# A nanobody against the helical face of Cas2

The surface covered by this nanobody was formed by two helices and an adjoining loop of the CRISPR-associated endoribonuclease Cas2 from Haliscomenobacteraceae. It mixed leucines and alanines with glutamines and positively charged side chains.

Target: MHLISYDIQDDALRLQLAKLLIQFGLHRIQYSVFMGRLKASRLPKLQKALQSLQAGKRWHSEDSIMLLPLHQYSEDNLEFIGPLPDRWLEITEKIHTLIL

Starting nanobody: QVQLVESGGGSVQAGGSLRLSCAASGKIDDVFSVGWFRQAPGKEREGVAALIVIADMTYYADSVKGRFTVSLDNAKNTVYLQMNSLKPEDTALYYCAALNYFTADPLDPSDYDYWGQGTQVTVSA

All structures and changes in binding were computed, and none was measured in the laboratory. Residues are numbered sequentially along each chain, without an antibody numbering scheme. Each mutant was compared with the parent sequence, meaning the best design up to that point. At the outset this was the starting nanobody, which could not be placed reliably on the target.

## The three binding loops

With F102Y in CDR3, the complex was predicted to form less readily. The mutation added a hydroxyl to an aromatic ring, but neither version had a dependable pose, so no contact explained the decline.

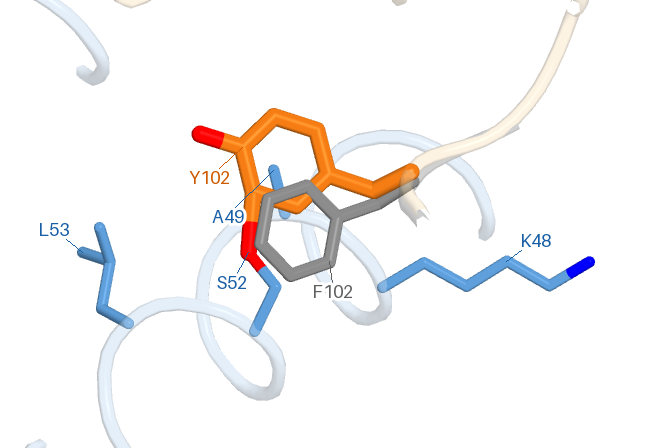
F102Y near target Lys48, Ala49, Ser52 and Leu53, with the old binder laid onto the new pose (old side chain gray, new one orange, target residues blue). The close-ups each come from a single predicted structure, whose polar contacts are dashed; a bond that most other predictions lack is treated as absent in the text.

F32S, in CDR1, left predicted binding about unchanged. Exchanging a large ring for a small polar group did nothing to settle the pose, and Phe32 was kept.

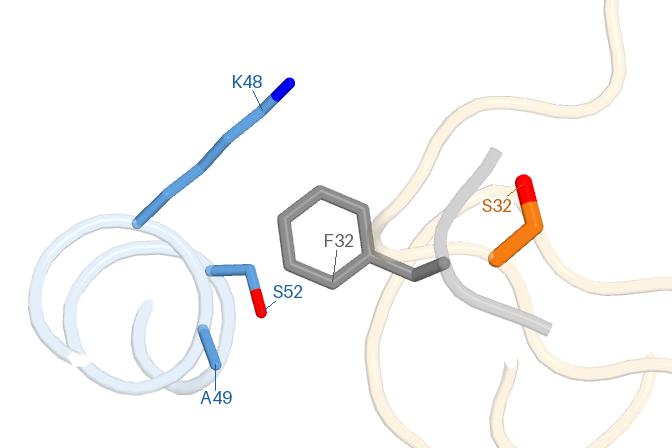
F32S near target Lys48, Ala49 and Ser52.

Modelled binding after I54V, in CDR2, was on par with that of the parent sequence. Valine kept the branched, nonpolar character with one carbon fewer, but the placement remained uncertain, and Ile54 stayed.

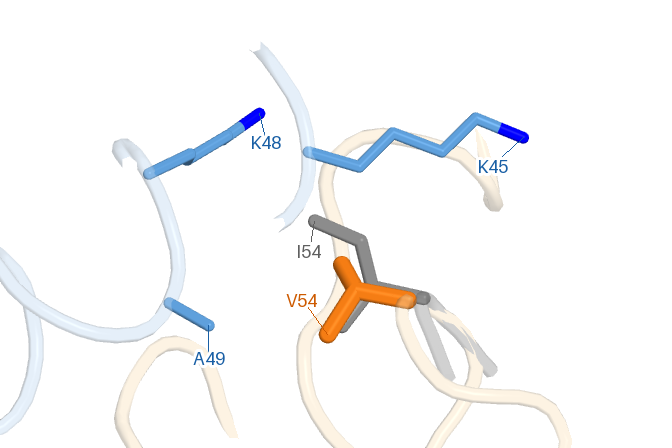
I54V near target Lys45, Lys48 and Ala49.

When the binder carried Y59L in CDR2, the complex was expected to form less readily. Leucine lacked both the ring and the hydroxyl of tyrosine, although without a reliable pose neither loss could be blamed.

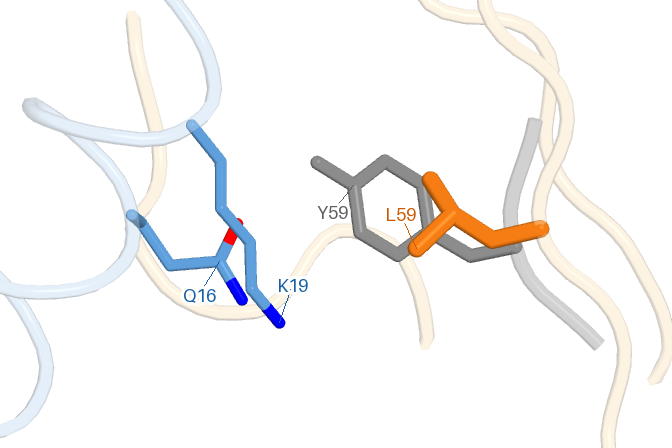
Y59L near target Gln16 and Lys19.

## CDR3 and the target surface around Ser52

D111E strengthened predicted binding. A credible pose emerged, in which the binder's Glu111 lay against target Lys57 and formed a salt bridge with it. Glutamate carries the same charge as aspartate on a longer side chain, and the extra reach may have allowed the pairing. This mutant became the parent sequence.

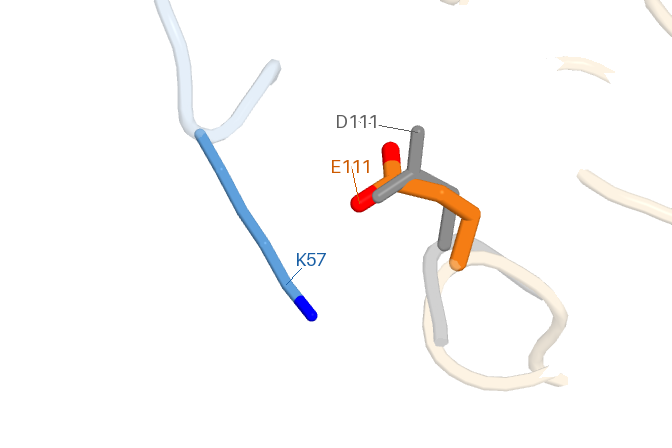
D111E beside target Lys57.

Computed binding after Y101F was far worse than that of the parent sequence. The binder's Tyr101 had rested on target Ser52, Ala55 and Gly56, and without its hydroxyl the pose became unreliable. A polar tip may have suited this end of the helix, but the parent showed no hydrogen bond from it to the target that would explain so large an effect.

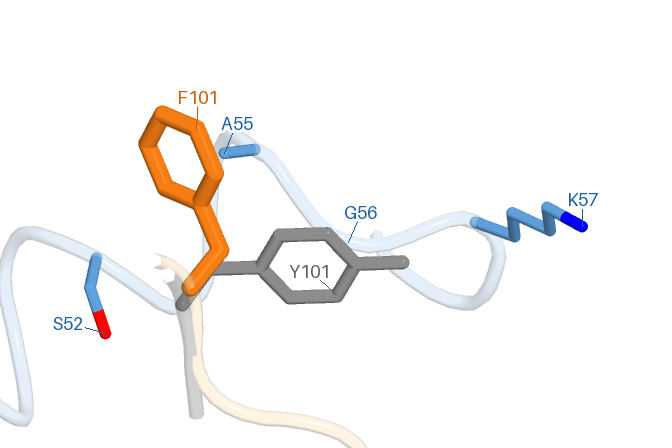
Y101F laid onto the earlier design's pose, with target Ser52, Ala55, Gly56 and Lys57.

With F102R, the complex was predicted to form far less readily. The binder's Phe102 had touched target Gln16, Leu20 and Leu53 while its backbone hydrogen-bonded to Ser52. The mutant had no dependable pose, probably because a charged group was costly to bury among leucines.

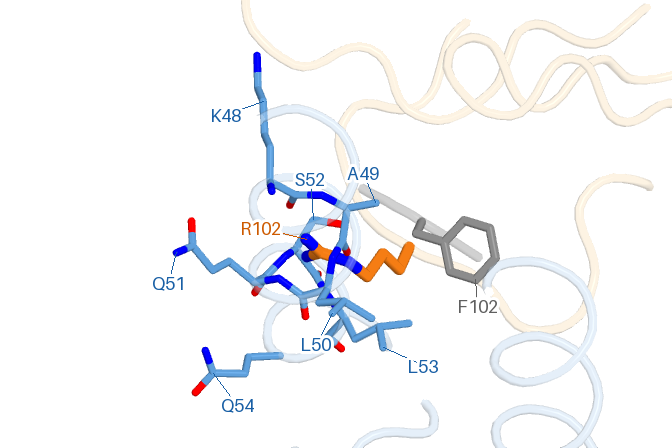
F102R laid onto the earlier design's pose, with the target stretch from Lys48 to Gln54.

F102V greatly strengthened predicted binding. Val102 kept the backbone hydrogen bond to target Ser52 and sat against Ser52 and Leu53, no longer reaching Gln16 or Leu20. Contacts in CDR1 shifted too: Phe32 left target Lys48 and Ala49, Asp29 traded its backbone hydrogen bond to Lys48 for a salt bridge, and Asp30 and Val31 met the same lysine. A smaller nonpolar side chain apparently let the loops settle more comfortably. The parent sequence now carried D111E+F102V.

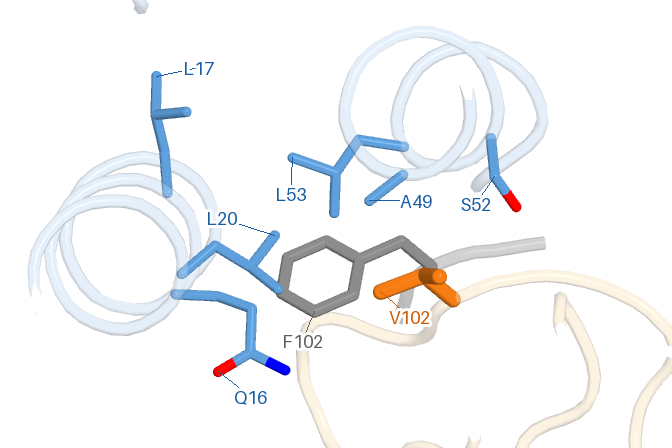
F102V among target Gln16, Leu17, Leu20, Ala49, Ser52 and Leu53.

Modelled binding after V102L was worse than that of the parent sequence. Leucine kept the backbone bond to target Ser52 and touched Gln16, Leu20, Ala49 and Leu53, much as phenylalanine had. The binder's Asp108 gained a salt bridge to target Arg58, while Tyr101 lost contact with Gly56. The wider reach brought no benefit, suggesting that compactness mattered here.

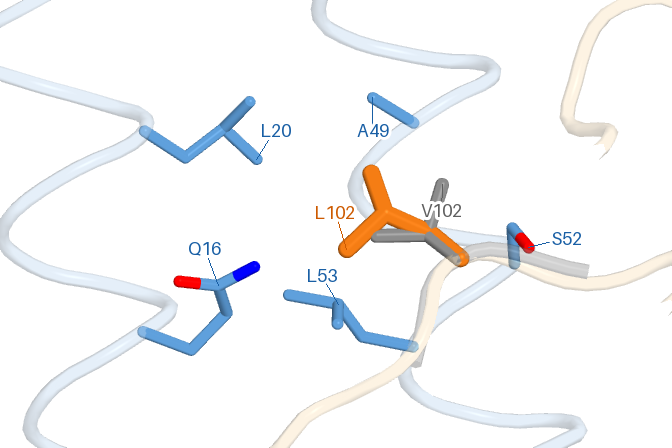
V102L among target Gln16, Leu20, Ala49, Ser52 and Leu53.

## CDR2 and the helix bearing Gln16 and Gln23

When the binder carried M57D, the complex was expected to form far less readily. Met57 had lain across target Lys19, Leu20 and Gln23, whereas the mutant could not be placed with confidence. Although aspartate might in principle pair with the lysine, it was probably too short and polar to cover the leucine.

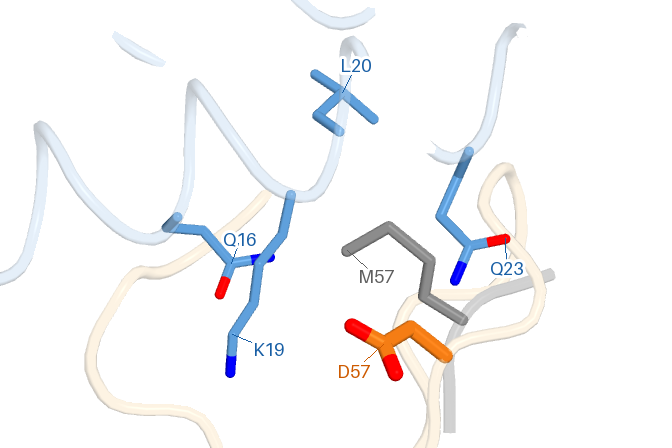
M57D near target Gln16, Lys19, Leu20 and Gln23.

Y59W weakened predicted binding. The binder's Tyr59 had hydrogen-bonded to target Gln16, and tryptophan merely leaned against that residue. New interactions elsewhere, including a salt bridge from binder Asp113 to target Lys57, did not compensate. Since leucine had also fared worse, the tyrosine hydroxyl was plausibly the useful feature.

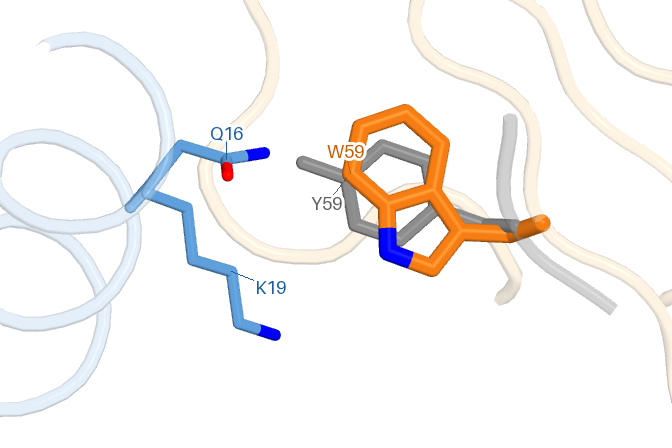
Y59W near target Gln16 and Lys19.

Computed binding after M57N was far worse than that of the parent sequence. The pose again became unreliable once methionine no longer covered target Lys19, Leu20 and Gln23. Asparagine resembles aspartate but is neutral, so charge alone was unlikely to explain the earlier result. Both mutants pointed to a need for a long, nonpolar side chain.

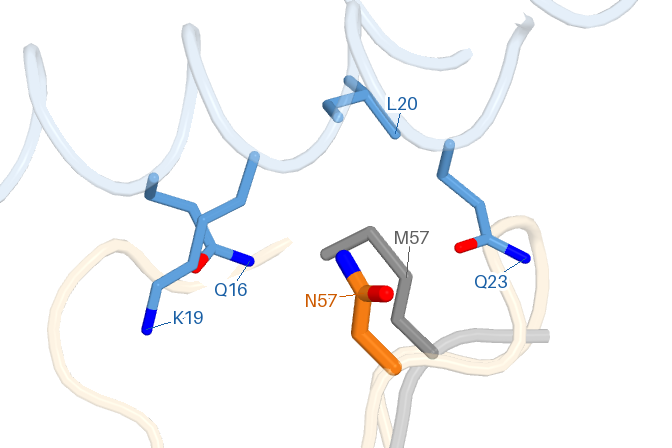
M57N near target Gln16, Lys19, Leu20 and Gln23.

With A55V, the complex was predicted to form far less readily. Valine reached target Leu20 and Phe24, seemingly good hydrophobic partners, and binder Asp108 paired with target Arg58. However, the backbone hydrogen bonds from binder positions 55 and 56 to target Gln23 both disappeared. The branched side chain may have pushed the loop out of alignment with that glutamine.

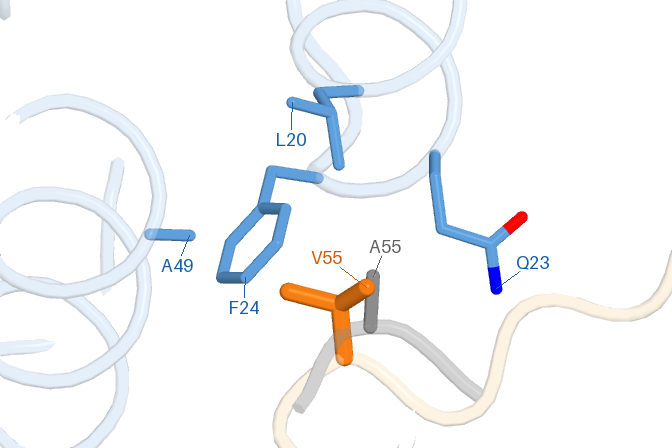
A55V near target Leu20, Gln23, Phe24 and Ala49.

## CDR3 near Leu13 and Arg58

A104P weakened predicted binding. The binder's Ala104 had fitted against target Leu13 and Gln16. Proline kept Leu13 but exchanged Gln16 for Ala12 and Arg58, and in CDR2 the backbone of Asp56 lost its bond to target Gln23. Proline restricts the main chain, which may have shifted how the whole binder sat.

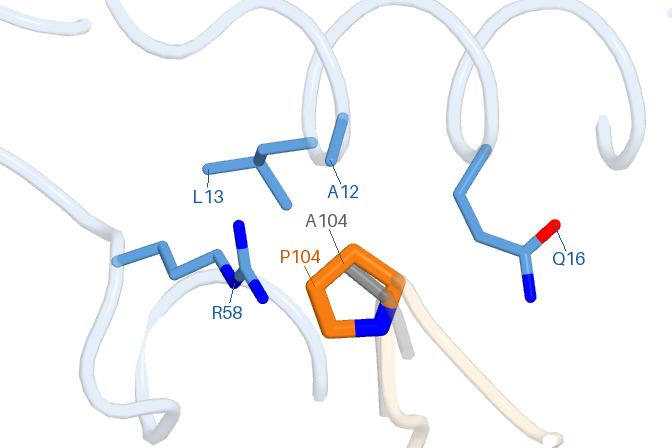
A104P near target Ala12, Leu13, Gln16 and Arg58.

Modelled binding after A104Y was worse than that of the parent sequence. Tyrosine touched target Ala12, Leu13, Leu53, Gly56 and Arg58 and hydrogen-bonded to the backbone of Leu53 and Trp59. These gains did not account for the decline. Like proline, however, it gave up Gln16, suggesting that alanine's close fit there was worth more.

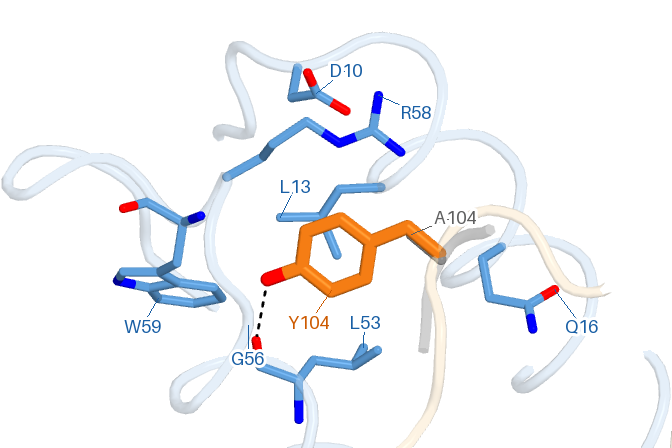
A104Y among target Asp10, Leu13, Gln16, Leu53, Gly56, Arg58 and Trp59.

## The loops along the two helices

When the binder carried F32L in CDR1, the complex was expected to form more readily. Phe32 had made no consistent contact in the parent sequence, and leucine only grazed target Lys48 and Ser52. Binder Asp29 and Asp30 lost their salt bridges to Lys48, while Asp29 regained its backbone hydrogen bond to it. In CDR3, Tyr101 met target Ser52 and Val102 met Ala49. The benefit was therefore probably indirect, arising from how neighbouring residues settled. The parent sequence became D111E+F102V+F32L.

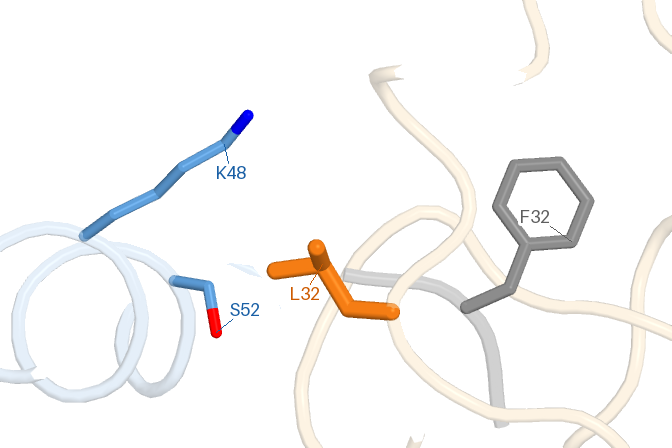
F32L near target Lys48 and Ser52.

V102D greatly weakened predicted binding. The binder's Val102 had nestled against target Ala49 and Leu53, with its backbone bonded to Ser52, and aspartate left no trustworthy pose. As aspartate is close to valine in size, small size was evidently not enough. Together with the arginine mutant, this suggested that the site tolerated neither charge.

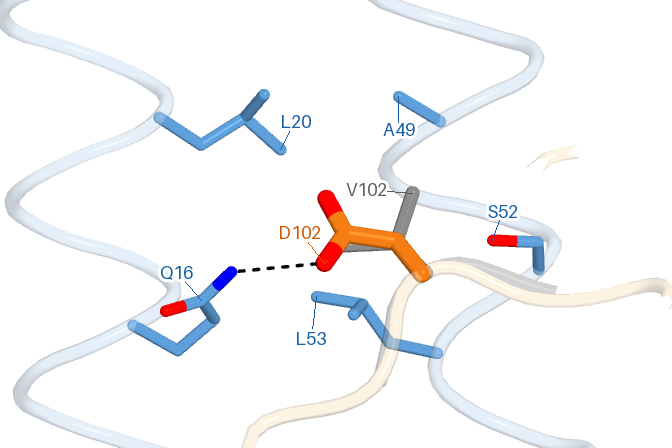
V102D near target Gln16, Leu20, Ala49, Ser52 and Leu53.

Computed binding after N100G, in CDR3, was on par with that of the parent sequence. Both residues only brushed target Ser52, so the side chain seemed to contribute little. The backbone hydrogen bond from binder Ser110 to target Lys57 was lost without evident cost. Asn100 was retained.

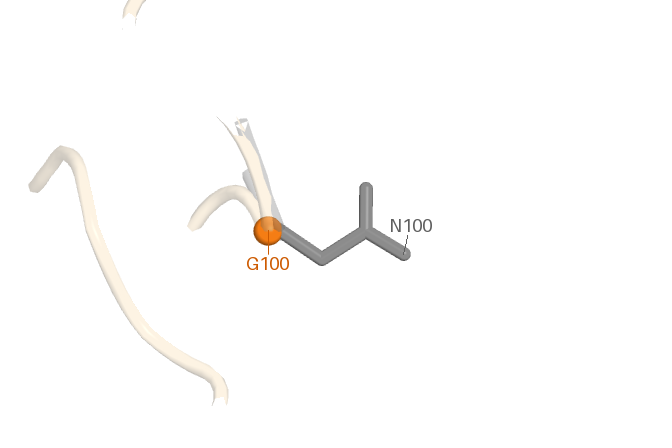
N100G, with no target residue close enough to be drawn.

With A55S in CDR2, the complex was predicted to form less readily. Serine kept the backbone hydrogen bond to target Gln23 and also pressed against that residue, but the bond from neighbouring binder Asp56 was lost. Valine had disrupted the same bond, suggesting that the loop had little room for anything larger than alanine.

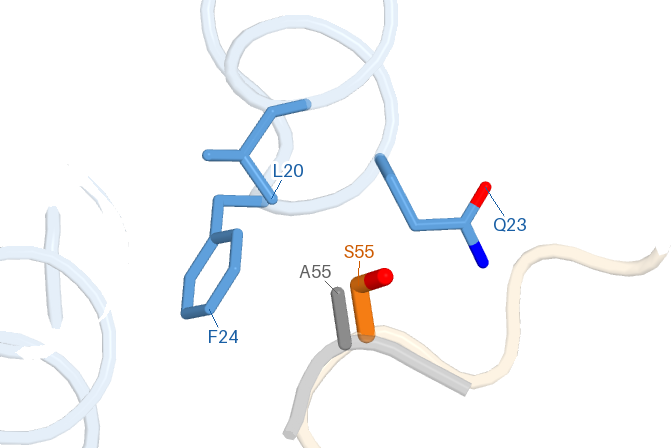
A55S near target Leu20, Gln23 and Phe24.

## What the target wants from a binder

The best design was D111E+F102V+F32L. It had a confidently modelled interface and was predicted to bind far better than the starting nanobody.

Final nanobody: QVQLVESGGGSVQAGGSLRLSCAASGKIDDVLSVGWFRQAPGKEREGVAALIVIADMTYYADSVKGRFTVSLDNAKNTVYLQMNSLKPEDTALYYCAALNYVTADPLDPSEYDYWGQGTQVTVSA

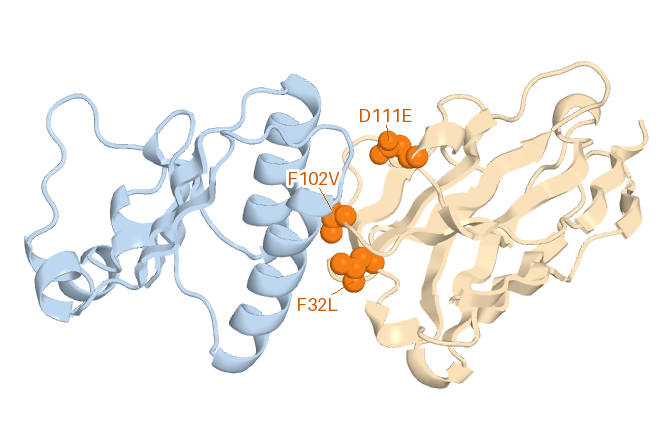
The final complex, with the target pale blue, the binder pale orange and the side chains that differ from the start shown as orange spheres.

In CDR3, the predictions favored a compact, nonpolar residue at position 102, set against target Ala49 and Leu53 with its backbone bonded to Ser52. They favored tyrosine at 101, over target Ser52, Ala55 and Gly56, and alanine at 104, against Leu13 and Gln16. The backbone of binder Thr103 also bonded to Gln16, while Asp105 paired with target Arg58 and the backbone of Ser110 bonded to Lys57. Glutamate was preferred at 111, although its salt bridge was not among the final contacts.

In CDR2, the predictions favored methionine at 57, across target Lys19, Leu20 and Gln23, and tyrosine at 59, hydrogen-bonded to Gln16. Alanine at 55 suited the backbone bonds from positions 55 and 56 to target Gln23. Binder Ile54 covered target Lys45, Lys48 and Ala49. In CDR1, the backbone of Asp29 held target Lys48, and leucine was preferred to phenylalanine at the peripheral position 32.

The predictions disfavored charge or bulk at binder position 102, short polar residues at 57, loss of the tyrosine at 101 or 59, and larger replacements for alanine at 55 or 104. Added contacts and salt bridges repeatedly failed to improve computed binding, and this surface appeared instead to reward side chains that let the loop backbones lie close to the helices.